A lone phenylalanine, set in a loop near strands rich in aliphatic side chains, was the most distinctive residue of the site on the cell division protein SepF from Acaryochloris. The binder was an 84-residue minibinder. All structures and binding effects described here were computed rather than measured, and may be mistaken.

Target sequence: MDNLLSFQGVSPHKIRVYHPKSFEDAEEAINTMRTDDMLLVNLVAVKPTLAQRLADYFAGSTFALSGEYIEIGKKVFLLAPPSFSVKRMMASA

Starting binder sequence: MSERRRKLREIAKKFIPDLGEEDLEQLVNLLEIFVQIMEQGPDAVDREGRKEAISMFMPPSMSPEEREKILDEMIKALEEIAAQ

In silico complex, binder last:
């Protein structure tokens, strides 16, 4: 008899979608990186100059945490924690 | 273009047909990552998180019922690809 949770191993990693609009928002998002969640960061609604600075902050923070920074598009990217394996498919151009 | 990426591109166009080319390629990038993750385990990443991520590419005018139906169909299609 199968139970709901016990025989499939650990709970799946969560993807959390963030729309940060400030560095304070970005700091909160990075705290989730340290709990093994994946972060999908969407900066589409952010003005281009701030979006670039936030993206740089996320990339540097992710590198410092030994995670993976995967660019989906110019303003959309995925941060994967070090416990999670994702092969790069679209390296930053 | 790989056969997998071609299949994922067709899925994206089928379910979200009005995307511009740049948005389509971004969605396909995301779908490739999801398939790769799903190949690592049947529920390596949560279903609702995957649906929320894909929903970023859907028009805001789409009804909640239609959005949910399309998201469920897309996730099922991705699961089929990952099982191959």
């Amino acid at each position: 008899m199968d139970n709901l949770l016990s025989f499939q191993g650990v709970s799946p990693h969560k993807i959390r979608v963030y729309h940060p609009k400030s560095f304070e928002d970005a700091e909160e998002a990075i705290n989730t990186m340290r709990t093994d969640d994946m972060l999908l960061v969407n900066l589409v609604a952010v003005k281009p100059t701030l979006a670039q600075r936030l993206a740089d902050y996320f990339a540097g923070s992710t590198f410092a945490l030994s995670g993976e920074y995967i660019e989906i598009g110019k303003k959309v990217f995925l941060l994967a924690p070090p416990s999670f394996s994702v092969k790069r498919m679209m390296a930053s151009a | 273009m790989s056969e997998r990426r071609r299949k994922l591109r067709e899925i994206a166009k089928k379910f979200i047909p009005d995307l511009g080319e740049e948005d389509l390629e971004q969605l396909v990038n995301l779908l490739e990552i999801f398939v790769q993750i799903m190949e690592q385990g049947p529920d390596a990443v949560d279903r609702e998180g995957r649906k929320e991520a894909i929903s970023m590419f859907m028009p805001p005018s789409m009804s909640p019922e239609e959005r949910e139906k399309i998201l469920d169909e897309m996730i099922k299609a991705l699961e089929e690809i990952a099982a191959q």

The binder's second helix lay against target I72, L78, F84 and their neighbours. The following loop ran along target P12 to I15, and the third helix reached target V17, L40 and N42. Every swap was made in the binder, on the best design so far.

The first mutant, I33M, replaced a second-helix isoleucine that rested against target L78 and M89. All told, the variant was predicted to bind much more weakly. No reliable bound arrangement emerged. A flexible methionine may have filled this hydrophobic spot less well than the more rigid isoleucine.

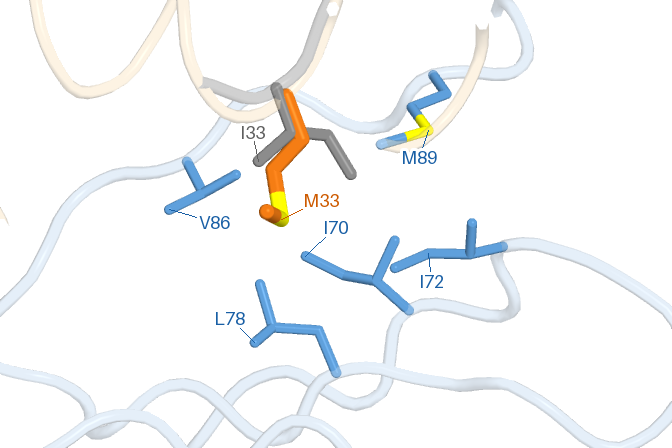
Binder swap I33M near target I70, I72, L78, V86 and M89, with the old side chain gray, the new one orange and target residues blue. These views use one predicted model apiece and draw its polar contacts as dashes; the text follows the consensus of the predictions, so the two can differ.

Q26L/M56Q changed a second-helix glutamine lying against target I72 and G73 and a third-helix methionine touching target L40 and N42. Together the swaps greatly weakened predicted binding. The complex could not be modelled with confidence, and the loss could not be assigned to either swap.

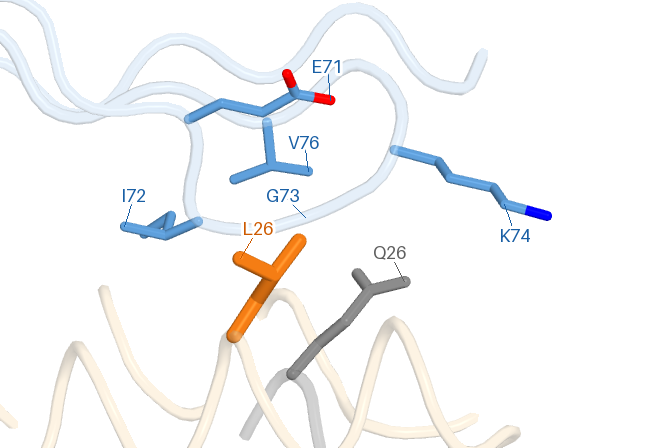
Binder swap Q26L near target E71, I72, G73, K74 and V76.

A44K/M56D altered a loop alanine, whose backbone hydrogen-bonded to that of target H13, and the methionine beside target L40 and N42. The binder bearing both was predicted to stick better than the starting design, and became the best design so far. K44 kept the backbone bond and reached target F84, while D56 hydrogen-bonded to target H19 and N42. Lysine's long aliphatic stem can lie against an aromatic ring, and aspartate suits polar partners, so either swap or both may have contributed.

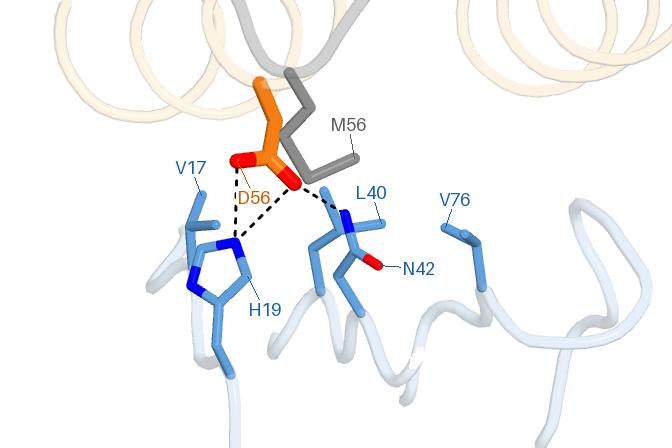
Binder swap M56D near target V17, H19, L40 and N42.

I33F/I37V exchanged neighbouring second-helix isoleucines, the former touching target L78 and V86 and the latter target M38, F84 and V86. When the pair was introduced, predicted binding was essentially unchanged, and it was not kept. F33 spread across target M38, I70, L78 and F84, while V37 retained only target V86. Binder Q26 moved to bond with the backbone of target K74 and K75, and binder Q36 and Q40 lost their backbone partners. The larger ring may have covered ground that the smaller valine gave up.

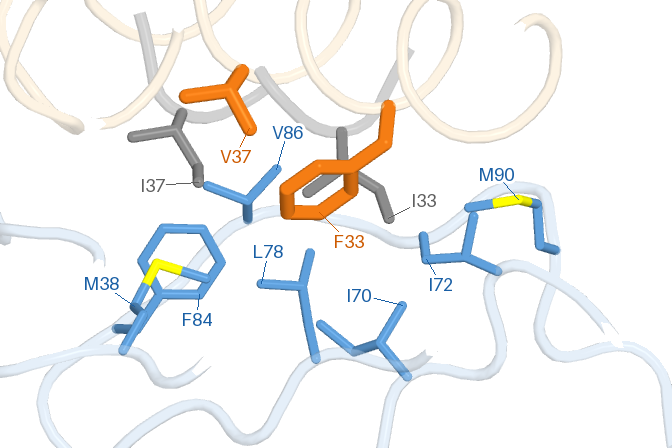
Binder swaps I33F/I37V near target M38, I70, L78, F84 and V86.

Q36W/E52W replaced a second-helix glutamine that touched target K87 and bonded to its backbone, and a third-helix glutamate resting on target V17. Against the best design so far, the computed outcome was strongly negative for binding. No dependable complex was obtained. One or both bulky rings may have crowded the interface.

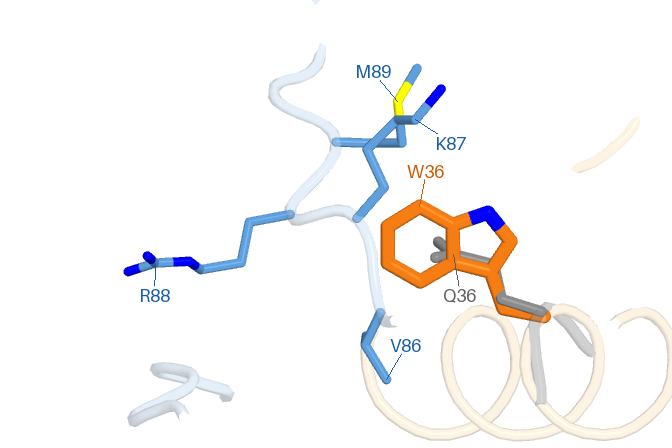
Binder swap Q36W, overlaid on the earlier design's pose, near target V86, K87, R88 and M89.

Q26M/D43I changed the glutamine beside target I72 and G73 and a loop aspartate that only grazed target P12. For this mutant, predicted affinity stayed level, and neither swap was retained. M26 added a contact with target V76 and I43 met target H13 and F84, but binder K44 lost F84. The new hydrophobic contacts may partly have just replaced an existing one.

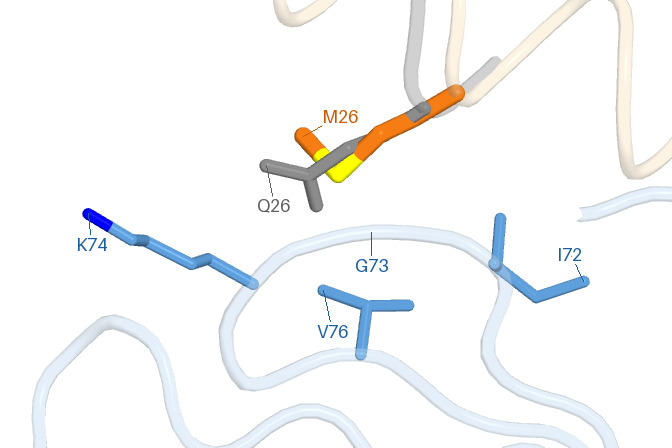
Binder swap Q26M near target I72, G73, K74 and V76.

D46G removed the side chain of a loop aspartate that touched target K14, paired backbone to backbone with target H13, and hydrogen-bonded to the backbone of target I15. All told, the variant was expected to bind far more weakly. G46 made no lasting contact with the target, and the binder shifted position. Glycine offers no side chain for hydrogen bonding and probably also loosened the loop.

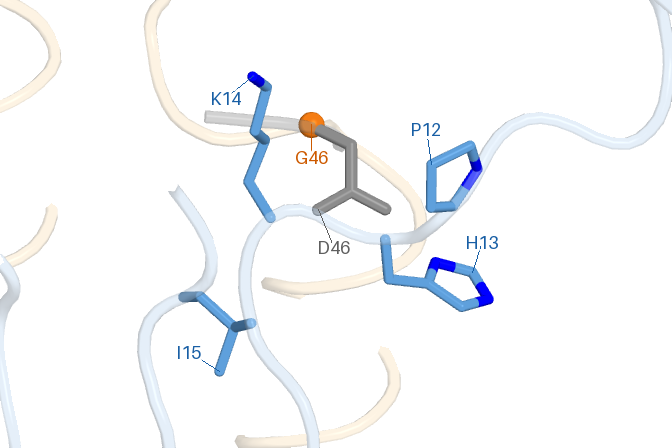
Binder swap D46G near target P12, H13, K14 and I15.

D43N put an amide in place of the loop carboxylate at the fringe of target P12. This swap left predicted binding as it was and was not adopted. N43 made the same marginal contact, suggesting that the negative charge here mattered little.

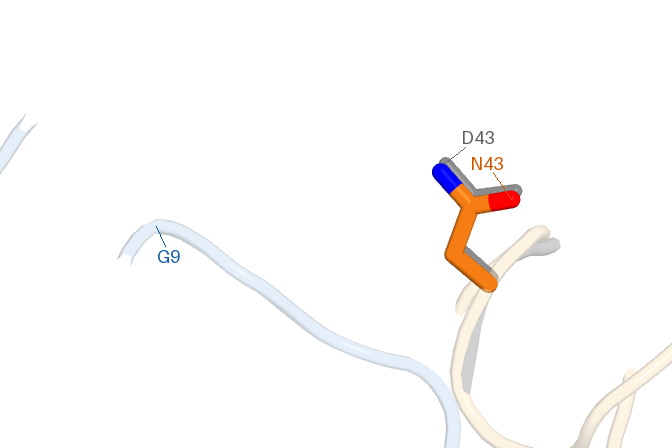
Binder swap D43N near target G9.

D46Q lengthened and neutralized the aspartate that engaged target H13, K14 and I15. The binder bearing it was predicted to stick much worse than the best design so far. Q46 kept the backbone pairing with target H13 and touched target P12 and K14, but the bond to target I15 was gone. Taken with D46G, this suggested that the short carboxylate mattered, through its reach to that backbone or its charge near the lysine.

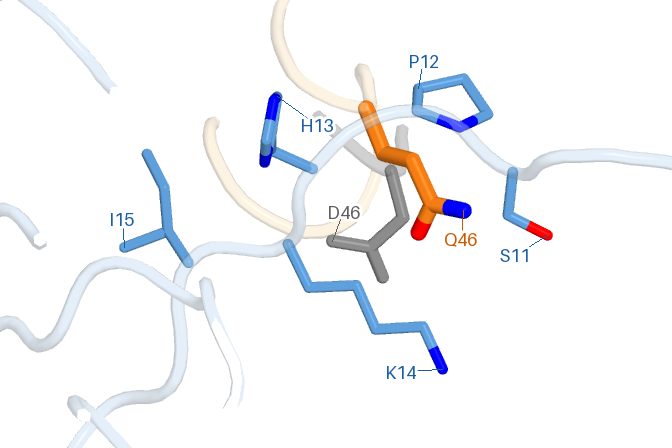
Binder swap D46Q near target P12, H13, K14 and I15.

Q36L replaced the second-helix glutamine bonded to the backbone of target K87. When it was introduced, predicted binding improved, and the swap was carried forward. L36 settled against target M90 and A93, and binder Q40 traded its bond to the backbone of target S85 for contact with target M89. Binder N29 and I33 lost packing against target I72 and V86, respectively. Covering the target's methionine-rich helix with a medium-sized hydrophobic group apparently outweighed these losses.

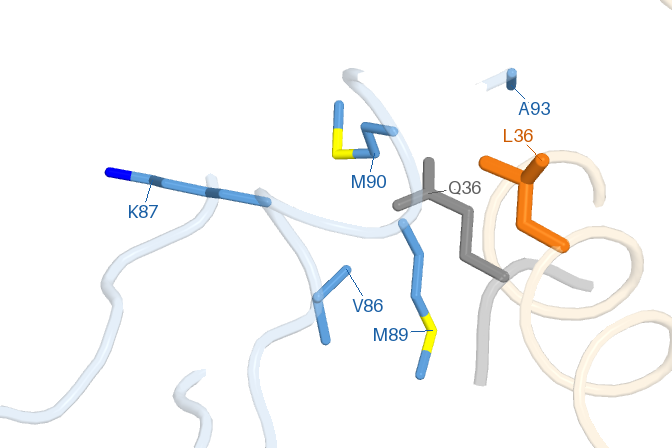
Binder swap Q36L near target V86, K87, M89, M90 and A93.

D56T changed the third-helix aspartate that hydrogen-bonded to target H19 and N42. Compared with the best design so far, the computed outcome was flat for binding, and D56 stayed. T56 preserved those bonds and also touched target L40. A short hydrogen-bonding side chain therefore seemed sufficient, with or without a charge.

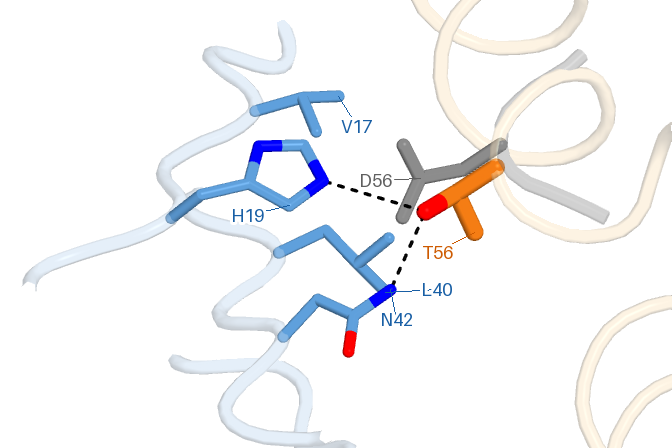
Binder swap D56T near target V17, H19, L40 and N42.

G49F added an aromatic ring at a third-helix glycine that just brushed target I15. For this mutant, predicted affinity fell sharply. The binder could not be placed reliably, probably because the helix ran too close to the target strand to admit a ring.

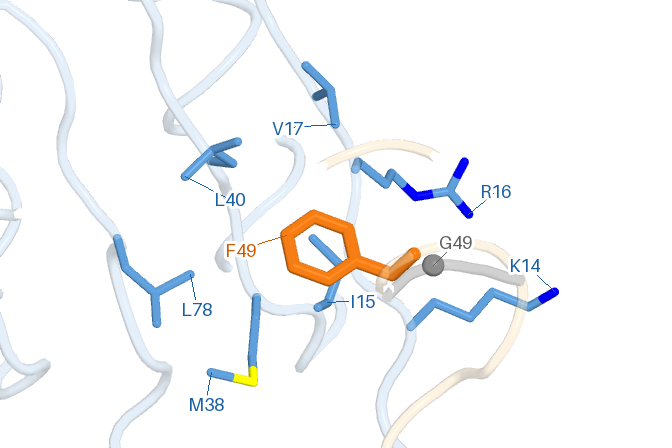
Binder swap G49F, overlaid on the earlier design's pose, near target K14, I15, R16 and V17.

K44L replaced the loop lysine that paired with the backbone of target H13 and leaned on target F84. All told, the variant was predicted to bind far more weakly. It gave no trustworthy bound structure. Since both alanine and lysine had supported the backbone pairing, leucine's branched shape may have fitted poorly here.

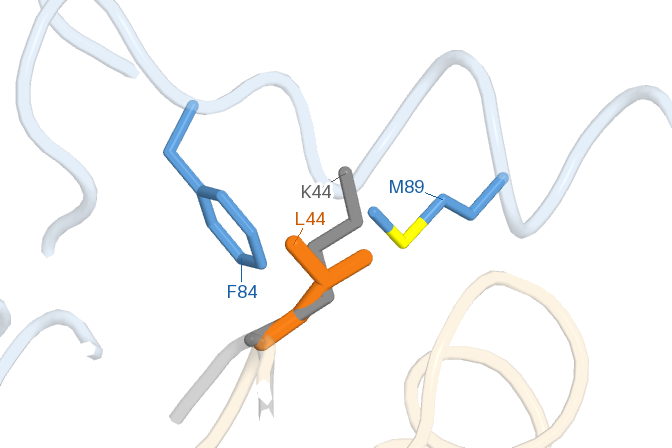
Binder swap K44L, overlaid on the earlier design's pose, near target F84 and M89.

G49S gave a hydroxyl-bearing side chain to the glycine in faint contact with target I15. This swap strengthened predicted binding and joined the best design so far. S49 touched target K14 and I15 and hydrogen-bonded to the I15 backbone, a bond that binder D46 gave up. Binder I33 also regained target V86. Serine was apparently small enough for a gap that excluded phenylalanine, and it may also have steadied the helix relative to glycine.

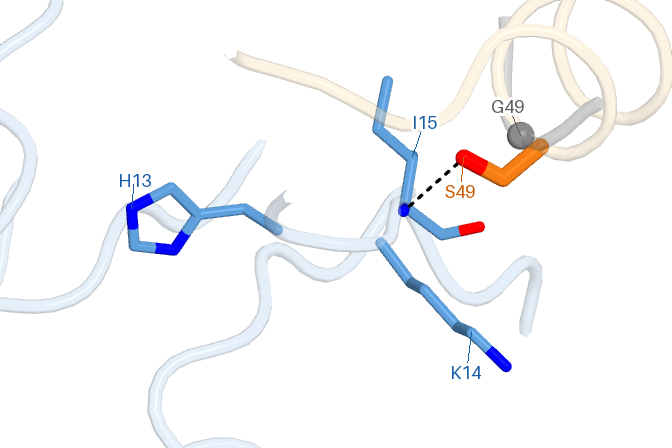
Binder swap G49S near target H13, K14 and I15.

I33V shortened the isoleucine lying against target L78 and V86 by one carbon. The binder bearing it was predicted to stick far worse than the best design so far. V33 only skimmed target I70, I72, L78 and V86, although binder N29 regained packing against target I72. Valine probably left the patch underfilled, and the earlier methionine result suggested that shape mattered as well as size.

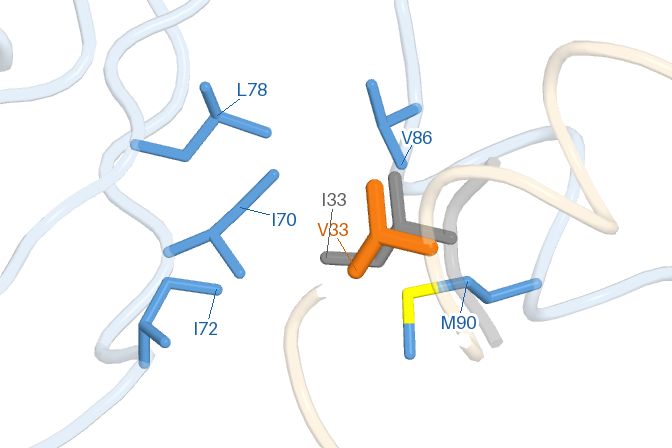
Binder swap I33V near target I70, I72, L78 and V86.

D43V placed a branched hydrophobic residue at the loop position that scarcely reached target P12. When it was introduced, predicted binding was greatly weakened. No convincing complex was found. The contacts did not explain this, since the similar isoleucine had been tolerated alongside Q26M in an earlier design.

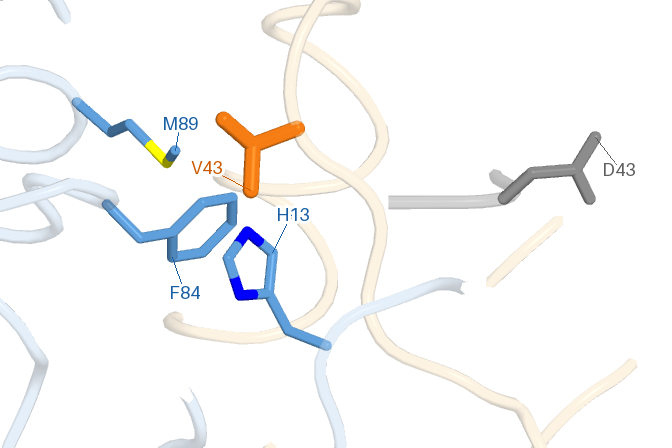
Binder swap D43V, overlaid on the earlier design's pose, near target H13, F84 and M89.

I37E put a carboxylate in place of the second-helix isoleucine resting on target F84. Relative to the best design so far, the computed outcome was strongly negative for binding. E37 touched target F84 and M89, but binder L30, I33 and E52 lost target I72, V86 and V17, respectively. A charge in these nonpolar surroundings was probably costly and may have unsettled the wider interface.

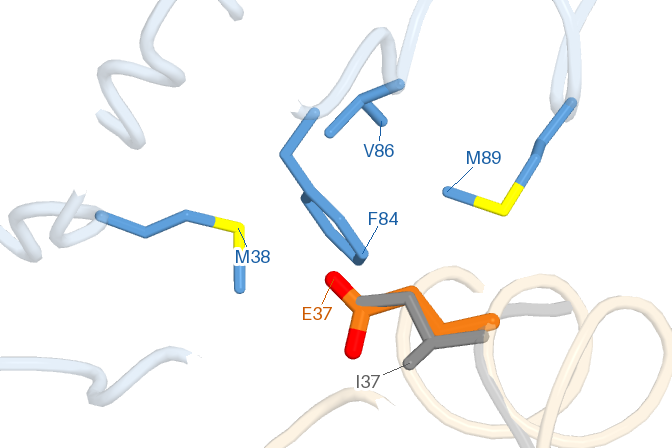
Binder swap I37E near target M38, F84, V86 and M89.

The best design overall was Q36L/A44K/G49S/M56D. It was predicted to bind far better than the starting design, and its interface was modelled with confidence.

Final binder sequence: MSERRRKLREIAKKFIPDLGEEDLEQLVNLLEIFVLIMEQGPDKVDRESRKEAISDFMPPSMSPEEREKILDEMIKALEEIAAQ

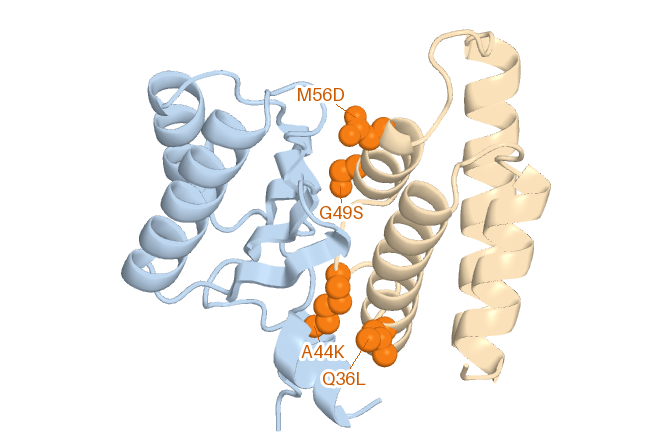
The whole final complex, with the target pale blue, the binder pale orange and the side chains that differ from the start as orange spheres.

The predictions favored a hydrophobic second helix, with binder L30 against target L40 and I72, I33 against target L78 and V86, F34 against target I15, L36 against target M89 and M90, and I37 against target F84. Position 33 suited isoleucine, while phenylalanine was tolerated in the one mutant that also carried valine at 37.

They also favored short polar side chains along the target's strands: aspartate at binder position 46 beside target K14, serine at 49 bonding to the backbone of target I15, and aspartate or threonine at 56 for target H19 and N42. Binder K44 and D46 paired with the backbone of target H13, and K44 also reached target F84. Choices to avoid in the binder, on the same predictions, were methionine or valine at 33, glutamate at 37, valine at 43, leucine at 44, glycine or glutamine at 46 and phenylalanine at 49, along with the combinations Q26L/M56Q and Q36W/E52W.